# Substitutions in a minibinder against UPF0342 protein ANASTE_00866

The target was UPF0342 protein ANASTE_00866 from Anaerofustis.

Target sequence: MNVYDKANDLAKAIKESDEFKRYKDAAVKVDQNEEHKKMIKNFMDFQYEFYLAQMKGEQPDEKRVEEFNVLYSTISNITDIKEFMEAQMYFARLMEDIQKTVAEASDTGLAFLNELVGK

Starting binder sequence: SDESDRSAVKFLLIFIEDIVKRMKRGVADLEREIERAERRGDEKRVRKLRAQIRGIRKYAAKQVLTKLLMILLTLDDPDEQAAAVEEVKRLFE

All structures and binding outcomes described here were predicted by computation rather than measured.

## Design 1: F to M at position 11

The starting binder was the first reference, meaning the best design so far. Its F11 lay against target A27, V30, D31, K37 and F84. Changing it to M left the predicted grip about as it was. M11 kept target V30, K37 and F84 and exchanged the others for I40, suggesting that a flexible hydrophobic chain could stand in for the ring. The substitution was not kept.

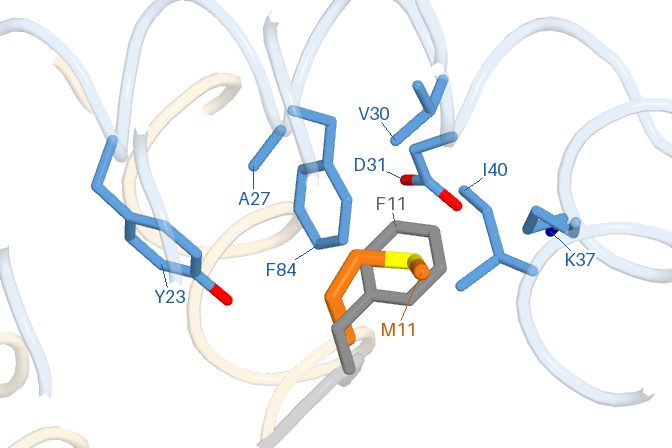
F to M at binder position 11, with the old side chain gray, the new one orange and target residues, including V30, K37, I40 and F84, blue. Dashes in these pictures mark polar contacts in a single prediction; the description keeps to bonds found in a majority of the models.

## Design 2: E to K at position 3, E to D at 33, D to E at 76

Binder E3 touched target V28, E33 sat near the like charge of target E58, and loop residue D76 formed a salt bridge with target K15. The computed outcome for target engagement was essentially no change. K3 still met V28, D33 had no lasting contact, and E76 only grazed K15. Reduced repulsion may have offset the lost bridge. The reference stood.

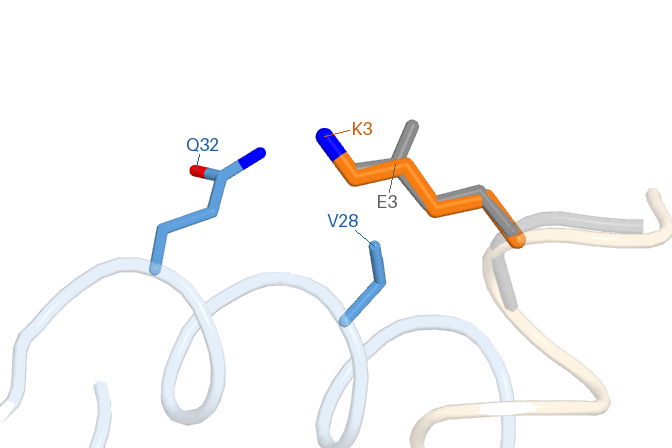
E to K at binder position 3, with target V28 and Q32.

## Design 3: E to W at position 33

The substitution replaced an acid in the binder's first helix that lay near target E58. The predicted call was no real difference. W33 rested on target K56 and E58, while binder Q52 lost K56, so one contact may simply have replaced another. E33 was retained.

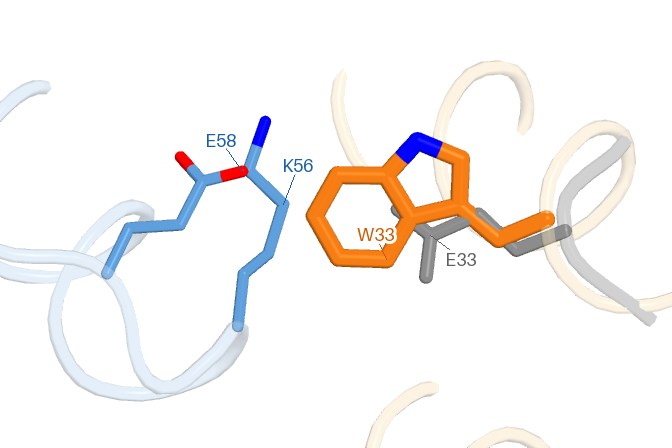
E to W at binder position 33, with target K56 and E58.

## Design 4: D to F at position 29

Binder D29 formed a salt bridge with target K56. The F variant was expected to bind more strongly than the reference. F29 lay against target M55 and K56, and covering their nonpolar portions plausibly outweighed the ion pair, although contacts also changed elsewhere along the first helix. This design became the reference.

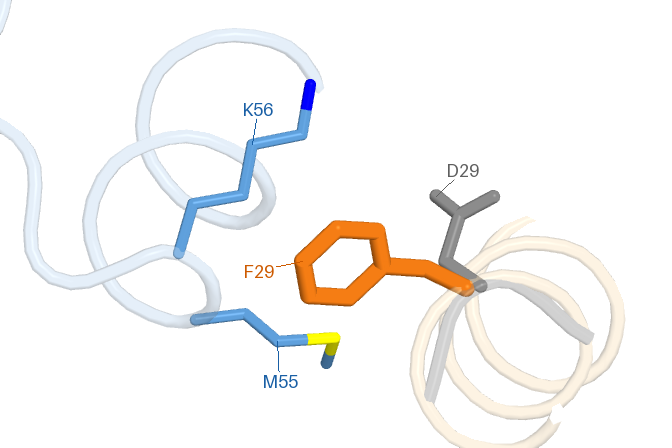
D to F at binder position 29, with target M55 and K56.

## Design 5: L to F at position 12, L to H at 30, Q to E at 52

In the reference, binder L12 touched target Y23, L30 touched target M55, and Q52 had no stable partner. The combined effect on predicted binding was positive. In a shifted pose, F12 reached target A27 as well as Y23, H30 brushed K56, and E52 met M55 and K56. Binder D18 and R22 gained salt bridges to target K41 and D45, respectively. The larger ring at position 12 may have helped, but no substitution was isolated. All three were carried forward.

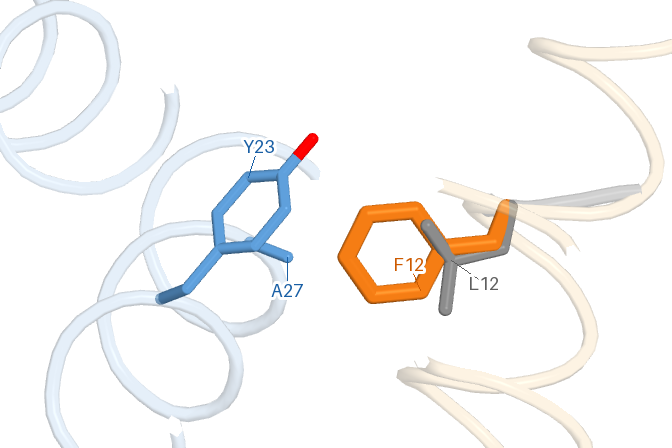
L to F at binder position 12, with target Y23 and A27 and the old binder overlaid on the new pose.

## Design 6: F to Y at position 12

Binder F12, which rested on target Y23 and A27, was changed to Y, adding a hydroxyl. The modelled grip was greatly loosened. Y12 touched the same residues, so the contacts did not explain the loss. One possibility was the cost of burying a polar group without a hydrogen-bond partner. F12 stayed.

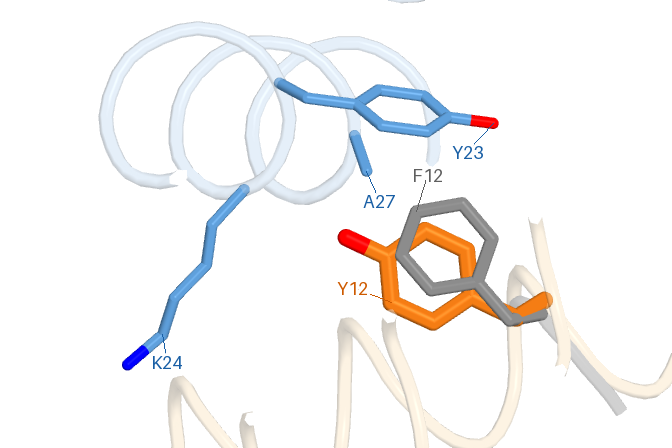
F to Y at binder position 12, with target Y23, K24 and A27.

## Design 7: T to L at position 66

T66, in the binder's second helix, contacted target F91 and A92. For predicted engagement, the result was no appreciable change. L66 had the same partners, suggesting that its extra hydrophobic bulk found little more to cover. It was not adopted.

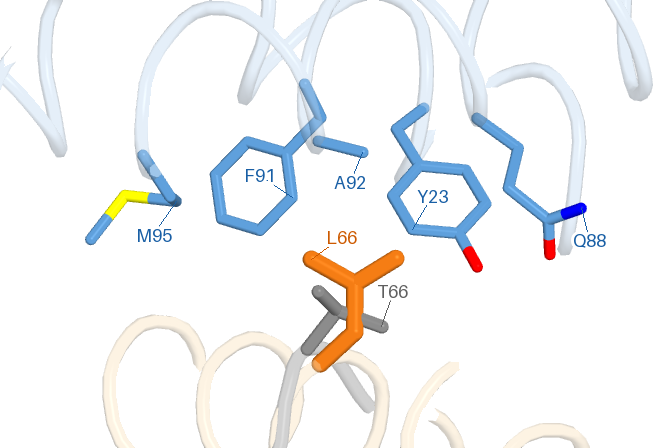
T to L at binder position 66, with target residues including F91 and A92.

## Design 8: H to W at position 30, G to V at 55, Y to I at 59

Binder H30 grazed target K56, the G55 backbone was hydrogen-bonded to target Y51, and Y59 lay against target Y48 and Y51. The computed call was far worse. The pose moved, and although W30 met target M55, neither V55 nor I59 held a contact. The salt bridges to target K41 and D45 also disappeared. Losing hold of the target tyrosines was a likely cause, but the substitutions could not be judged separately. All were discarded.

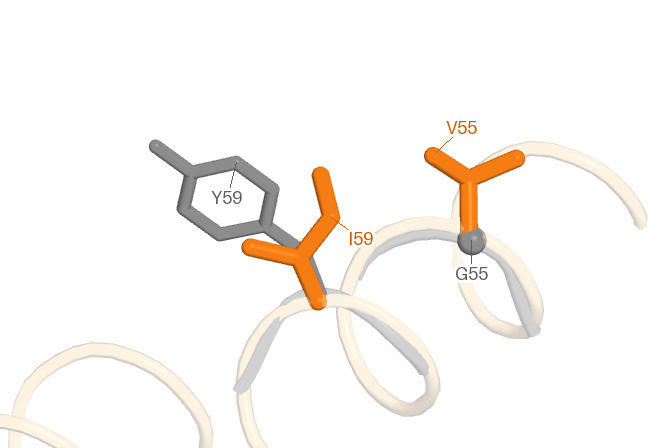
Y to I at binder position 59 and G to V at 55, with the old binder overlaid on the new pose and no target residue near enough to draw.

## Design 9: F to H at position 11, E to D at 52

Binder F11 occupied the patch of target A27, V30, D31, K37 and F84, while E52 touched target M55 and K56. Binding of this variant was expected to be weaker than that of the reference. H11 lost K37, whereas D52 kept its partners. A polar ring may have suited the largely nonpolar patch poorly, though the shorter acid could also have contributed. Neither was kept.

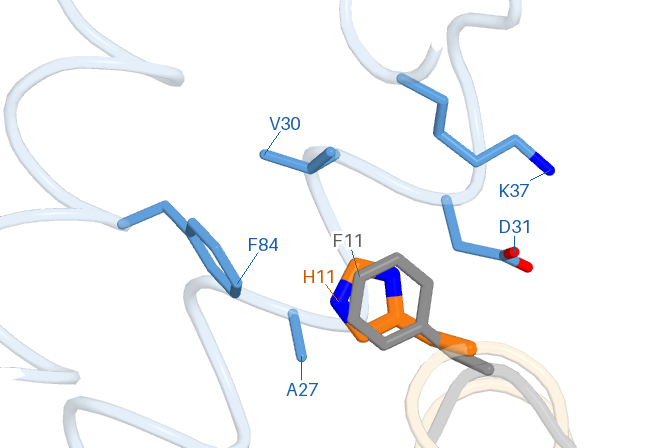
F to H at binder position 11, with target A27, V30, D31, K37 and F84.

## Design 10: I to E at position 14, F to L at 15

Binder I14 had no persistent target contact, and F15 touched target M44 and F84. The pair had a positive effect on modelled binding. E14 formed a salt bridge with target K37, despite lying near the acidic D31, and L15 added target K41 to M44 and F84. Binder K10 also paired with target D31 while approaching K37, and binder F11 reached target I40. Complementary charges and a better hydrophobic fit may both have mattered. This design became the reference.

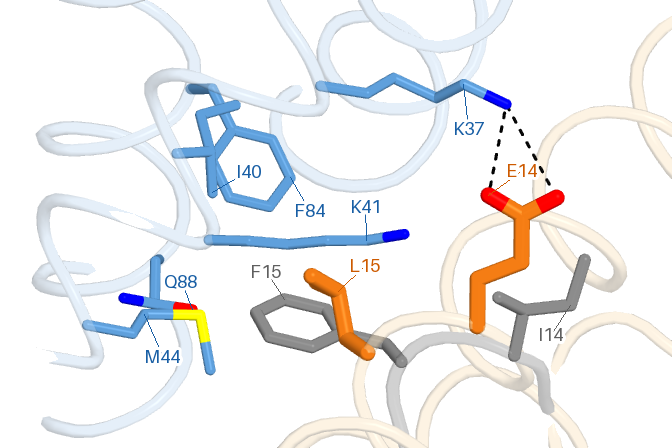
F to L at binder position 15 and I to E at 14, with target residues including K37, K41, M44 and F84.

## Design 11: T to L at position 66

In the new reference, binder T66 touched only target A92. Replacing it with L left the predicted hold much as before. L66 added target F91, apparently too small a gain to matter, and was not retained.

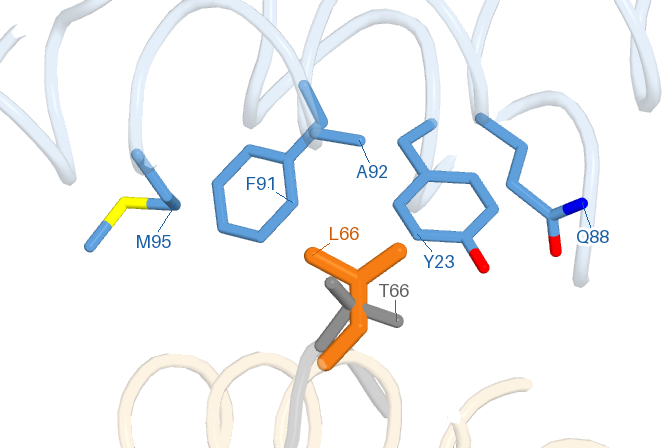
T to L at binder position 66, with target residues including F91, A92 and M95.

## Design 12: M to A at position 70

Binder M70 sat among target F20, Y23, K24 and F91. The outcome of shortening it was little change in computed engagement. A70 kept only Y23, but binder T66 gained target Y23 and F91, and binder L73 gained target I14. These neighbours may have compensated. M70 remained in the reference.

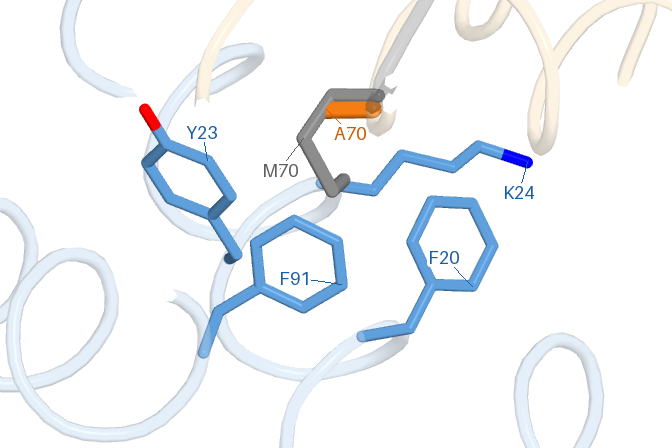
M to A at binder position 70, with target F20, Y23, K24 and F91.

## Design 13: M to Y at position 70

Here an aromatic ring replaced the binder methionine lying among target F20, Y23, K24 and F91. The predicted call was worse. Y70 kept those partners and hydrogen-bonded to the K24 backbone, but binder L69 and L73 lost target F91, and binder F11 lost target I40. The rigid ring may have disturbed the surrounding fit. It was dropped.

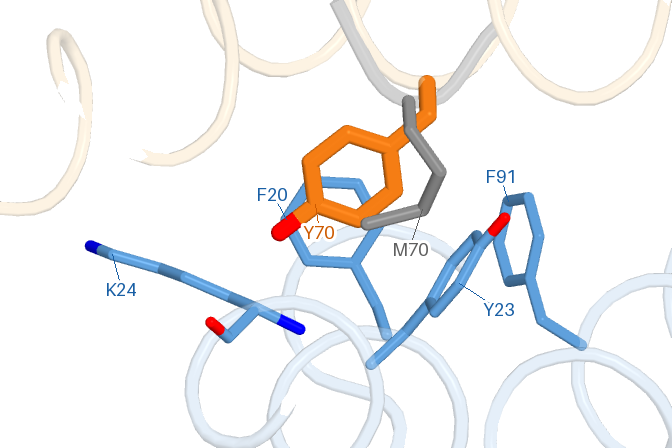
M to Y at binder position 70, with target F20, Y23, K24 and F91.

## Design 14: I to L at position 19, Y to F at 59, L to K at 73

Binder I19 touched target M44, Y59 touched target Y48 and Y51, and L73 touched target K15, F20 and F91. Weaker binding than the reference's was expected for this variant. L19 and F59 preserved their contacts, while K73 kept only F20. A positive charge on a hydrophobic patch beside target K15 was the likeliest cause, although it was not tested alone. The reference was unchanged.

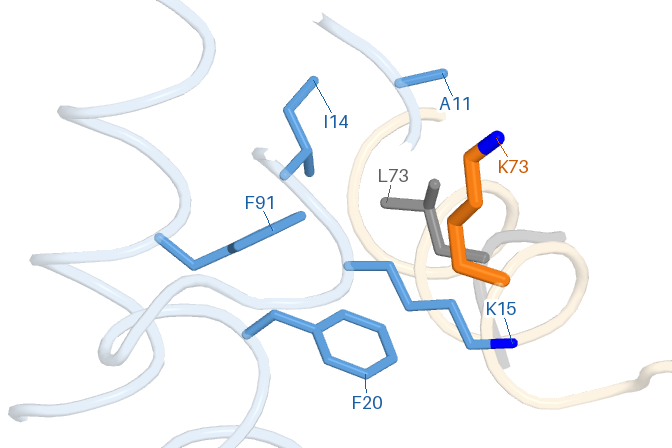
L to K at binder position 73, with target residues including K15, F20 and F91.

## Design 15: K to R at position 21, T to L at 66

Binder K21 had no regular target partner, and T66 touched target A92. The effect on predicted binding was neutral. R21 remained unengaged and L66 again added target F91, seemingly to little benefit. Neither was carried forward.

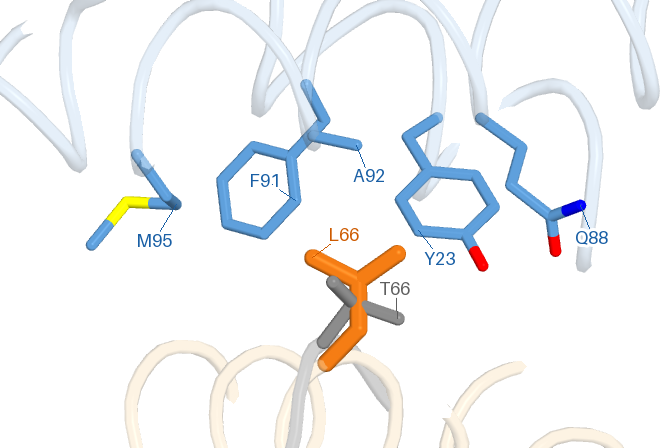
T to L at binder position 66, with target residues including Q88, F91 and A92.

## Design 16: S to E at position 4

Binder S4, which touched target V28, was changed to E. The modelled grip stayed about the same. E4 still met V28 and gained no salt bridge, so its charge probably remained in solvent. S4 was kept.

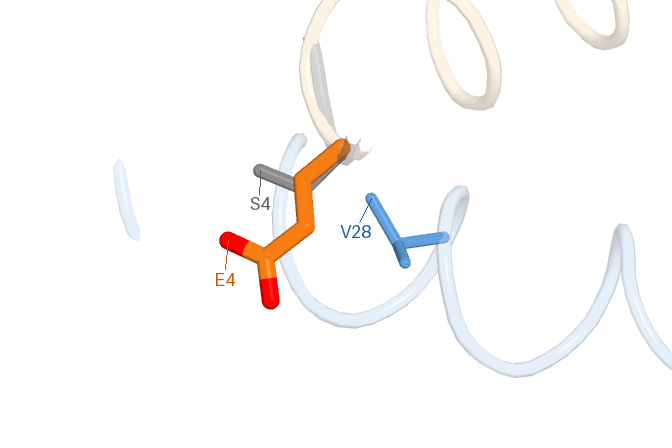
S to E at binder position 4, with target V28.

## Design 17: L to F at position 73

Binder L73 rested on target K15, F20 and F91. The predicted outcome for engagement was no clear change. F73 kept K15 and F20 and reached target A11 and I14 but lost F91, apparently an even exchange of hydrophobic surface. The reference stood.

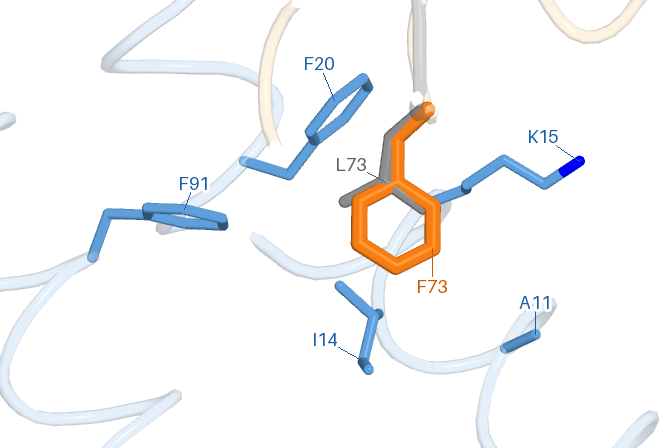
L to F at binder position 73, with target A11, I14, K15, F20 and F91.

## Final design and target preferences

Design 10 was the best overall, predicted to bind far better than the starting binder and with a confidently modelled interface. It carried L to F at position 12, I to E at 14, F to L at 15, D to F at 29, L to H at 30 and Q to E at 52.

Final binder sequence: SDESDRSAVKFFLELIEDIVKRMKRGVAFHEREIERAERRGDEKRVRKLRAEIRGIRKYAAKQVLTKLLMILLTLDDPDEQAAAVEEVKRLFE

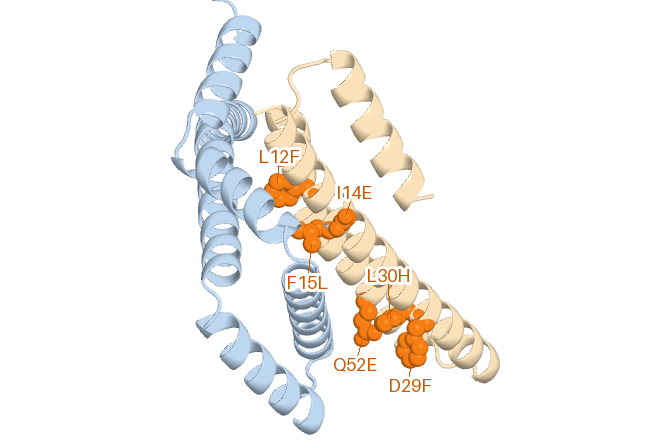
The final complex, with the target pale blue, the binder pale orange and side chains that differ from the start as orange spheres.

On the binder's first helix, the predictions favored a nonpolar face: F or M at position 11, F at 12, and aliphatic residues at 15 and 19, covering target Y23, A27, V30, I40, M44 and F84. Complementary charges bordered it, with binder D5, K10, E14 and R22 paired to target K24, D31, K37 and D45, respectively. F29 helped when introduced but had no steady contact in the final pose.

On the second helix, the favored design placed G55, I56 and an aromatic residue at 59 against target Y48, Y51 and L52, with binder E52 beside target M55 and K56. Hydrophobic binder residues 69, 70 and 73 covered the region around target F20 and F91. Position 70 tolerated A and position 73 tolerated F, while the substitutions tried at 4, 33 and 66 offered no predicted gain.

The predictions argued most clearly against Y at binder position 12, and also against Y at 70. With less certainty, because these came in combinations, they disfavored H at 11, K at 73, and replacing G55 and Y59 with branched aliphatic residues.